Nanobody variants against Cas2

Target, the bacterial CRISPR-associated endoribonuclease Cas2: MTTYVLYDIPNDAIRTRVAEVCKDYGLQRVQFSAFLGTLTRNKREELYLRIGDVLGDASGKILIQPVCDKDLRTCLTIDNPLDEDDPSDDRTVDAAGH

Starting nanobody, numbered sequentially along the chain: QVQLVESGGGLVQPGGSLRLSCAASGRGSPISSFLFLAWFRQAPGQGLEAVATIIVFFDSTYYADSVKGRFTISRDNSKNTLYLQMNSLRAEDTAVYYCAAWDYFSPSYSYWGQGTLVTVSS

Modelled complex:
């Protein structure tokens, strides 16, 4: 299942460790403090526990958001849209490591 | 679909300020419904650079090192508008500036404005 991991963690060392855990689970950084990939339910629950251990009692906010394929496919159904210029480029992860 | 329209670009002297606006319109356009909102820029002969971003859920902001302390990203949900306040402008800030939005259900920045030119020159 497609999964976003988003965080707002003030401590630089802890934020770096959370990013390392996300990479260990095969997630790719998509922007500052945001990762995306495919996880099974078991791996998503395991990730939750590991990130929780890394954060401990430190200040921070973490969201692990699965998005099912049905929701991804159905989000297009409501709109009588105006034509728009949609850039063909997807945003790549910047090298700053956020 | 969502349309994004930038405004506020122009010619400004070094040390000057500009405020860019990005008005969102169309169905599914509430900027509060996106995952990420961002400003990108592209200088002549350069690649696309992420300048400032918001993680909408946390209302957390992030900046490229080159603009930290000088630029401020913000939004007004009631006006459905994203802003970039640019202070202490430098010649190297000269670029076309784009606003962009990342939908939860499309794993990319899928909505882009047409861009607004900012020229910083004495």
């Amino acid at each position: 299942m497609t999964t976003y991991v988003l965080y707002d963690i003030p401590n630089d060392a802890i934020r770096t460790r959370v990013a390392e855990v996300c990479k260990d689970y095969g997630l790719q950084r998509v922007q500052f403090s945001a990762f995306l990939g495919t996880l099974t339910r078991n791996k998503r629950e395991e990730l939750y526990l590991r990130i929780g251990d890394v954060l401990g009692d430190a200040s921070g906010k973490i969201l692990i958001q699965p998005v099912c394929d049905k929701d991804l496919r159905t989000c297009l159904t409501i709109d009588n849209p105006l034509d728009e210029d949609d850039p063909s480029d997807d945003r790549t992860v910047d090298a700053a490591g956020h | 679909q969502v349309q994004l329209v930038e405004s506020g670009g122009g010619l400004v002297q070094p040390g000057g300020s500009l405020r860019l606006s990005c008005a969102a319109s169309g169905r599914g356009s509430p900027i509060s419904s996106f995952l990420f909102l961002a400003w990108f820029r592209q200088a002549p002969g350069q690649g696309l650079e992420a300048v400032a971003t918001i993680i909408v859920f946390f209302d957390s902001t992030y900046y490229a090192d080159s603009v930290k302390g000088r630029f401020t990203i913000s939004r007004d949900n009631s006006k459905n508008t994203l802003y970039l306040q640019m202070n202490s402008l430098r010649a190297e800030d000269t670029a076309v500036y784009y606003c962009a939005a990342w939908d939860y259900f499309s794993p990319s920045y899928s909505y882009w404005g047409q861009g607004t030119l900012v020229t910083v020159s004495s």

All structures and effects of substitutions were computed predictions, not measurements.

1. Y104R/F105V, in the binder's CDR3, made predicted binding stronger. Arginine kept the hydrogen bond from the backbone of residue 104 to target Y4. F105 had rested against target V67, D71, L72 and C75, whereas valine only grazed V67. The binder shifted, separating its L35 from target L6 and its T53 from target Q31. These losses did not explain the gain. The variant became the reference.

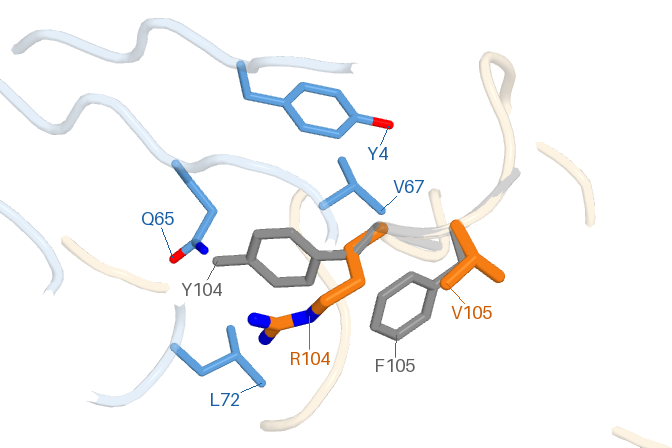
Y104R/F105V beside target Y4, Q65, V67 and L72, with old side chains gray, new ones orange and target residues blue. Each close-up shows one of several predicted models, with close polar atoms joined by dashes; the text goes by what most predictions agree on, which may be fewer bonds.

2. Given Y62Q in CDR2, binding was expected to diminish. The tyrosine had lain against the target loop at F32 and S33 and hydrogen-bonded to S33. With glutamine the binder could not be placed reliably. Glutamine can also form hydrogen bonds, so the ring's reach and flat surface were probably what it lacked. Y62 stayed.

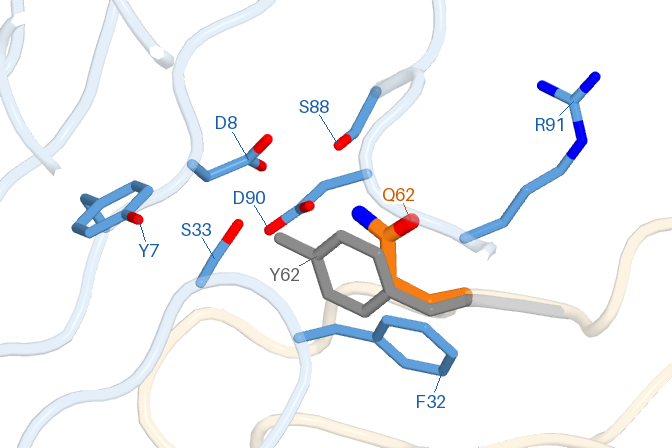
Y62Q overlaid on the reference pose near target Y7, D8, F32 and S33.

3. Computationally, the binder carrying L35V/F57V bound more favorably than the reference. In CDR1, L35 had touched only target Y4, while valine reached both Y4 and L6. In CDR2, valine at 57 kept the contact with target L63, and binder R104 now settled against target Y4 and V67. Smaller hydrophobic side chains may have let the binder sit closer to the target's strands. Both substitutions were carried forward.

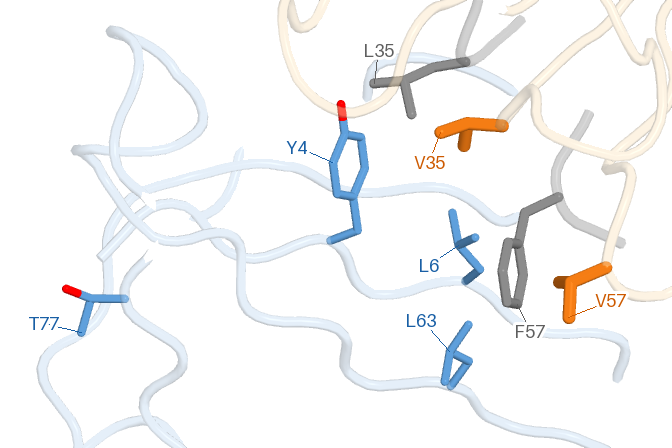
L35V/F57V with target Y4, L6, L63 and T77.

4. V105S/Y109F, in CDR3, amounted to a large predicted loss for binding. In the reference, V105 touched target L72 and Y109 hydrogen-bonded to target Q31. Serine made a hydrophobic contact residue polar, and phenylalanine removed the tyrosine's hydroxyl. Either could have mattered, and no dependable complex emerged to distinguish them. Neither was kept.

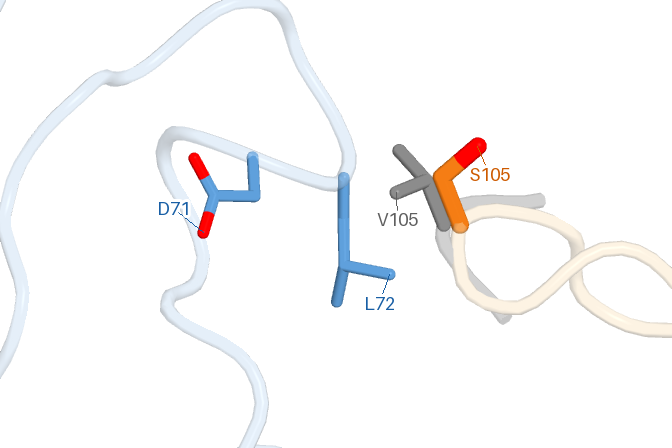
V105S overlaid on the reference pose beside target D71 and L72.

5. Y62V/V105W made modelled binding much weaker and left the binder's placement uncertain. Valine at 62 had no hydroxyl for target S33 and no ring to lay against target F32. Tryptophan at 105 may also have crowded target L72, where valine had fitted. The reference was unchanged.

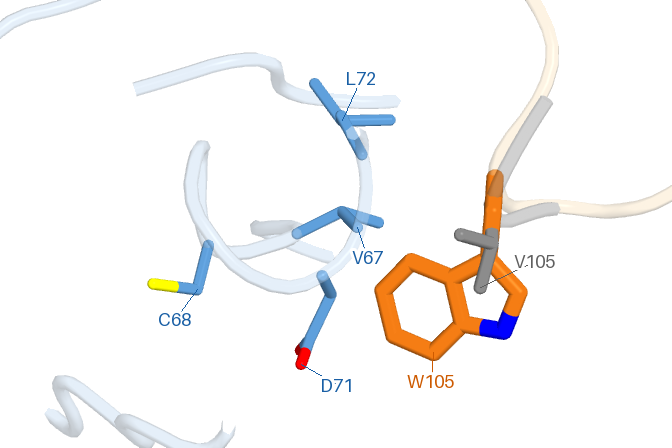
V105W overlaid on the reference pose near target V67, C68, D71 and L72.

6. With S60N/D103W, expected binding was greatly diminished. S60 in CDR2 had sat against target D8 and hydrogen-bonded to it, while D103 in CDR3 had only brushed target Y4. The longer asparagine may have spoiled that hydrogen bond, or tryptophan's bulk may have disturbed CDR3. The predicted complex was too uncertain to tell, and both were dropped.

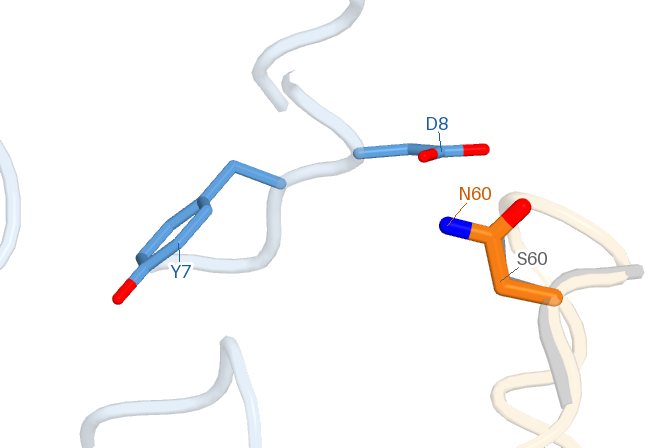
S60N overlaid on the reference pose next to target Y7 and D8.

7. In the calculation, the binder carrying V35L/D59G bound less favorably than the reference. Leucine kept target Y4 but lost L6. As the binder moved, its I55 also left target L6 and its R104 stopped leaning on target Y4, although its S106 gained a backbone hydrogen bond to Y4. Residue 59 in CDR2 made no steady contact in either form. The contacts pointed to the larger leucine, though glycine could also have loosened CDR2. The pair was set aside.

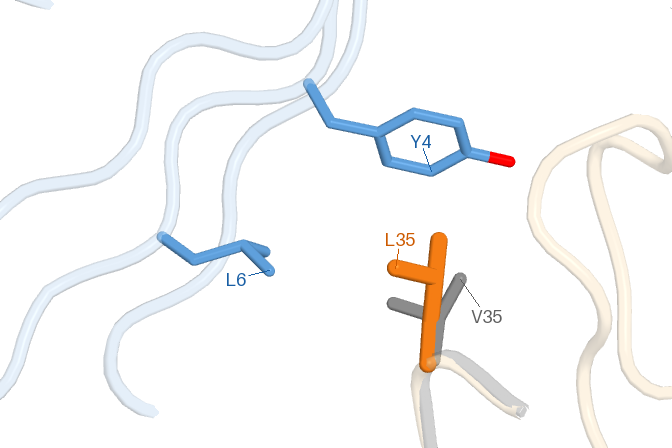
V35L with target Y4 and L6, the old binder superimposed on the new pose.

8. Y62P/Y109R came out as a heavy loss for predicted binding, with no well-defined complex. It removed two tyrosines that hydrogen-bonded to the target, Y62 to S33 and Y109 to Q31. Proline also gave up the ring against target F32 and may have strained the backbone, while arginine put a flexible, charged chain in place of a rigid, neutral one. Both tyrosines were retained.

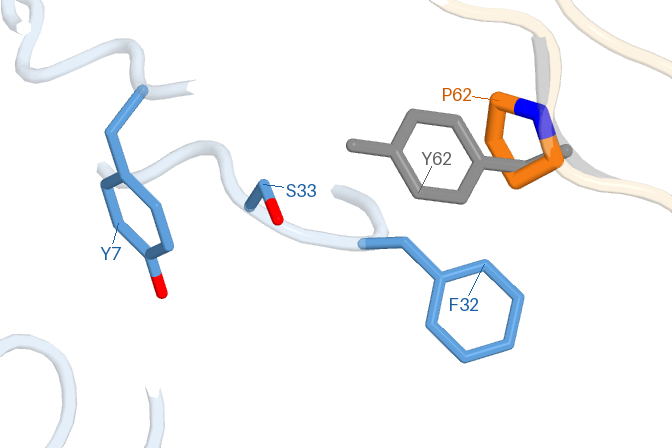
Y62P overlaid on the reference pose by target Y7, F32 and S33.

9. I55Y/F58Y, in CDR2, made computed binding far weaker. I55 had fitted against target L6 and S33, and F58 had nestled among target L6, Y7, D8, K61, I62 and L63. The variant could not be positioned with confidence. Extra bulk and polar hydroxyls probably suited this largely hydrophobic strand surface poorly, and the reference stood.

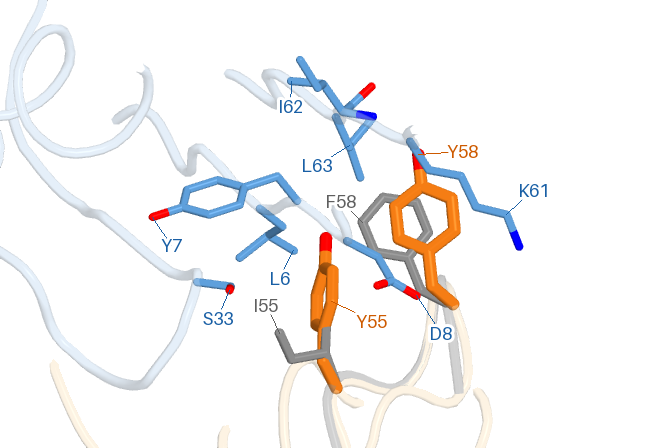
I55Y/F58Y overlaid on the reference pose among target L6, Y7, D8, S33, K61, I62 and L63.

10. Given Y109K alone, binding was expected to fall sharply. The tyrosine had hydrogen-bonded to target Q31, and no trustworthy arrangement was found with lysine. Lysine can donate hydrogen bonds too, so the position seemed to need more than a donor, perhaps a neutral group held in place by a ring. Y109 stayed.

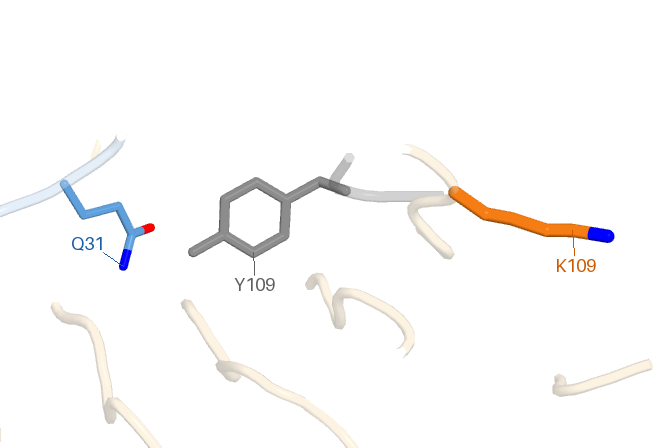
Y109K overlaid on the reference pose facing target Q31.

11. Computationally, the binder carrying only F58Y bound far less favorably than the reference, and its placement was unresolved. The sole addition was a hydroxyl on the ring lying against target L6 to D8 and K61 to L63. It may have lacked room there, or been buried without a partner. F58Y was therefore enough to account for a loss like that of variant 9, and it was not kept.

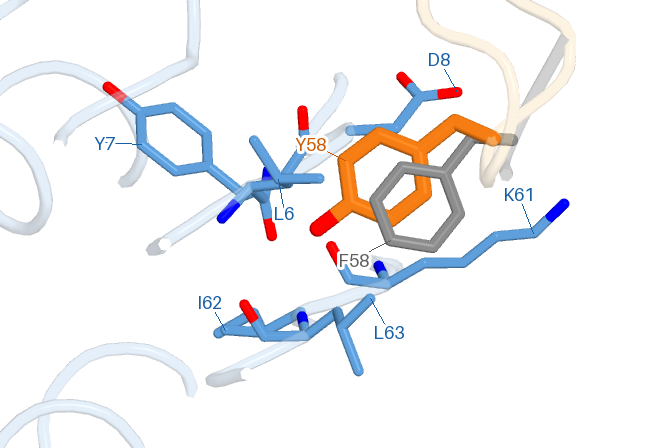
F58Y overlaid on the reference pose amid target L6, Y7, D8, K61, I62 and L63.

12. V35I/F36Y, in CDR1, registered as a large loss for modelled binding and gave no reliable complex. V35 had contacted target Y4 and L6, and F36 had covered target L6, V30, Q31 and A34. Both substitutions added little bulk, which suggested a tight fit here. A hydroxyl at 36 might have carried the same cost as at 58, but it was not tested alone. Both were discarded.

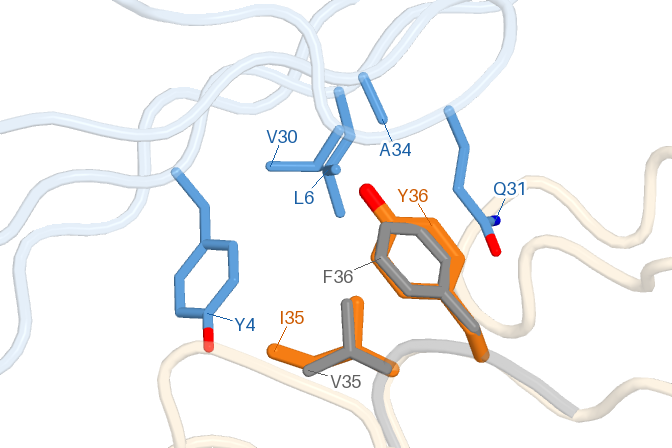
V35I/F36Y overlaid on the reference pose with target Y4, L6, V30, Q31 and A34.

13. V35L/I55L made predicted binding much weaker. L35 again held target Y4 without L6, and L55 held target L6 without S33. In the displaced binder, F36 lost target L6 and V30, and W102 lay against target Q31 instead of Y4. A new backbone hydrogen bond from binder S106 to target Y4 evidently did not compensate. Since both positions remained hydrophobic, shape was the likely issue: valine and isoleucine branch next to the backbone, leucine one carbon farther out. V35 and I55 were retained.

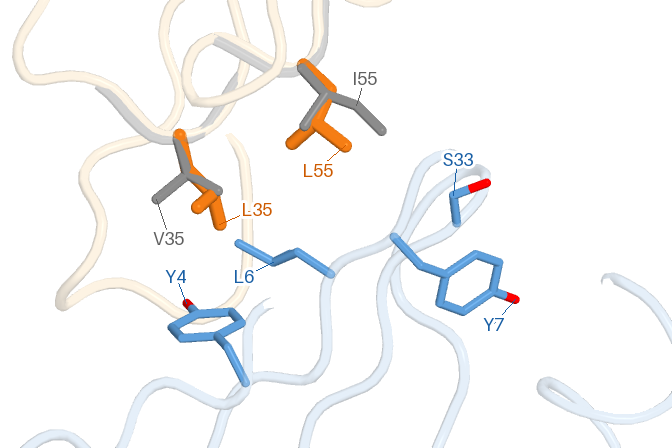
V35L/I55L with target Y4, L6, Y7 and S33, the old binder superimposed on the new pose.

14. With I55A/F58Y, expected binding was greatly reduced and the complex was poorly defined. Alanine removed most of the side chain that had met target L6 and S33. However, tyrosine at 58, beside target L6 and L63, had already caused a large loss alone, so the effect of alanine could not be read. The reference remained.

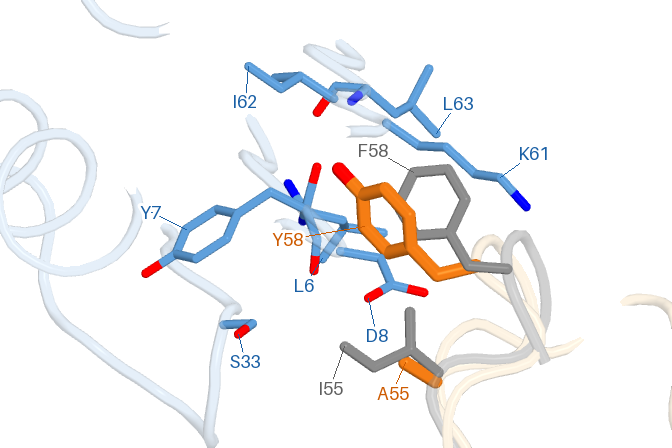
I55A/F58Y overlaid on the reference pose near target L6, Y7, D8, S33, K61, I62 and L63.

15. In the prediction, the binder carrying R104Y bound more favorably than the reference. The restored tyrosine kept the backbone hydrogen bond to target Y4 and the contacts with Y4 and V67, and with a shift of the binder it also reached target Q65. A flat ring probably covered this surface better than arginine's flexible chain. This hinted that the gain in variant 1 had come from F105V, though the surrounding sequence differed. The variant became the reference.

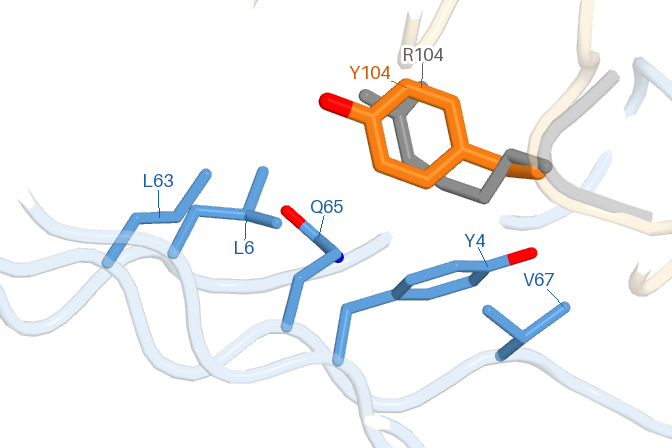
R104Y with target Y4, L6, L63, Q65 and V67, the old binder superimposed on the new pose.

16. V57K/P107F was a major loss for computed binding, and no secure placement was found. V57 had made a hydrophobic contact with target L63, while P107 in CDR3 had only skimmed target Y4 and L36. Lysine may have brought an unwelcome charge beside L63, or exchanging the rigid proline for a large aromatic residue may have reshaped CDR3. Neither was adopted.

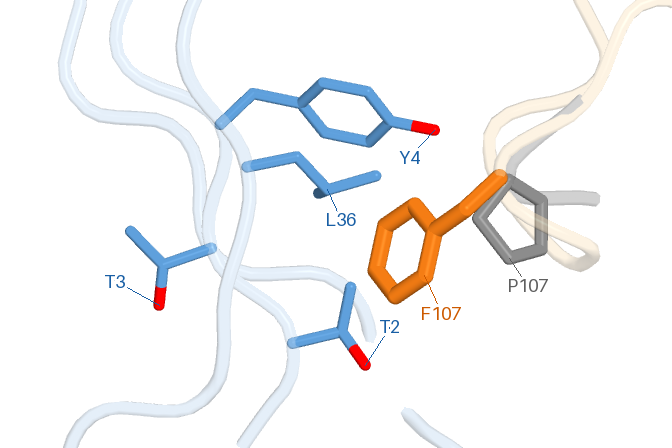
P107F overlaid on the reference pose beside target T2, T3, Y4 and L36.

17. Given F36K/V105F, binding was expected to be far poorer, and the binder's position was left in doubt. Lysine replaced the ring on target L6, V30, Q31 and A34 with a charged chain, and phenylalanine enlarged the side chain next to target D71 and L72. The starting design had formed a modelled complex with F105, so a charge on that mostly hydrophobic patch seemed the likelier main cause. Both were rejected.

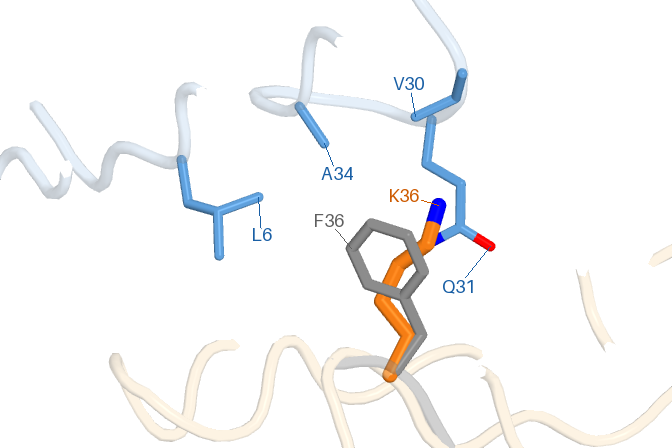
F36K overlaid on the reference pose against target L6, V30, Q31 and A34.

The best design of the series was variant 15, which differed from the start by L35V/F57V/F105V. It was predicted to bind far better than the start, with moderate confidence in its interface.

Its sequence: QVQLVESGGGLVQPGGSLRLSCAASGRGSPISSFVFLAWFRQAPGQGLEAVATIIVVFDSTYYADSVKGRFTISRDNSKNTLYLQMNSLRAEDTAVYYCAAWDYVSPSYSYWGQGTLVTVSS

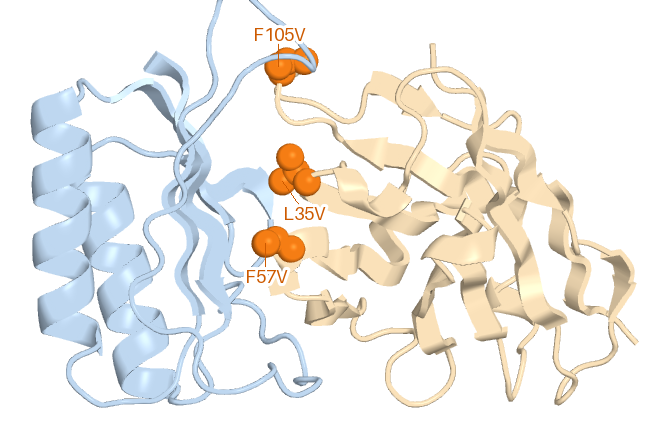
The whole final complex, with Cas2 pale blue, the nanobody pale orange and the side chains of L35V/F57V/F105V as orange spheres.

The predictions favored a binder that covered the target's strands around Y4, L6, V30 and L63 with closely fitting hydrophobic side chains. Binder F36 and F58 formed the center, flanked by the compact, branched V35, I55 and V57. Around them lay hydrogen bonds from binder S60 to target D8, Y62 to target S33, W102 to target Y4 and Y109 to target Q31. In CDR3, tyrosine was preferred to arginine at 104, against target Y4, Q65 and V67, and a small hydrophobic residue appeared to suit 105, beside the target loop at D71 and L72.

The clearest things to avoid, each tested alone, were a hydroxyl on binder F58, glutamine in place of Y62 and lysine in place of Y109. Paired substitutions also argued, less directly, against larger side chains at 35, polar or charged ones at 36, and a change of shape at 55.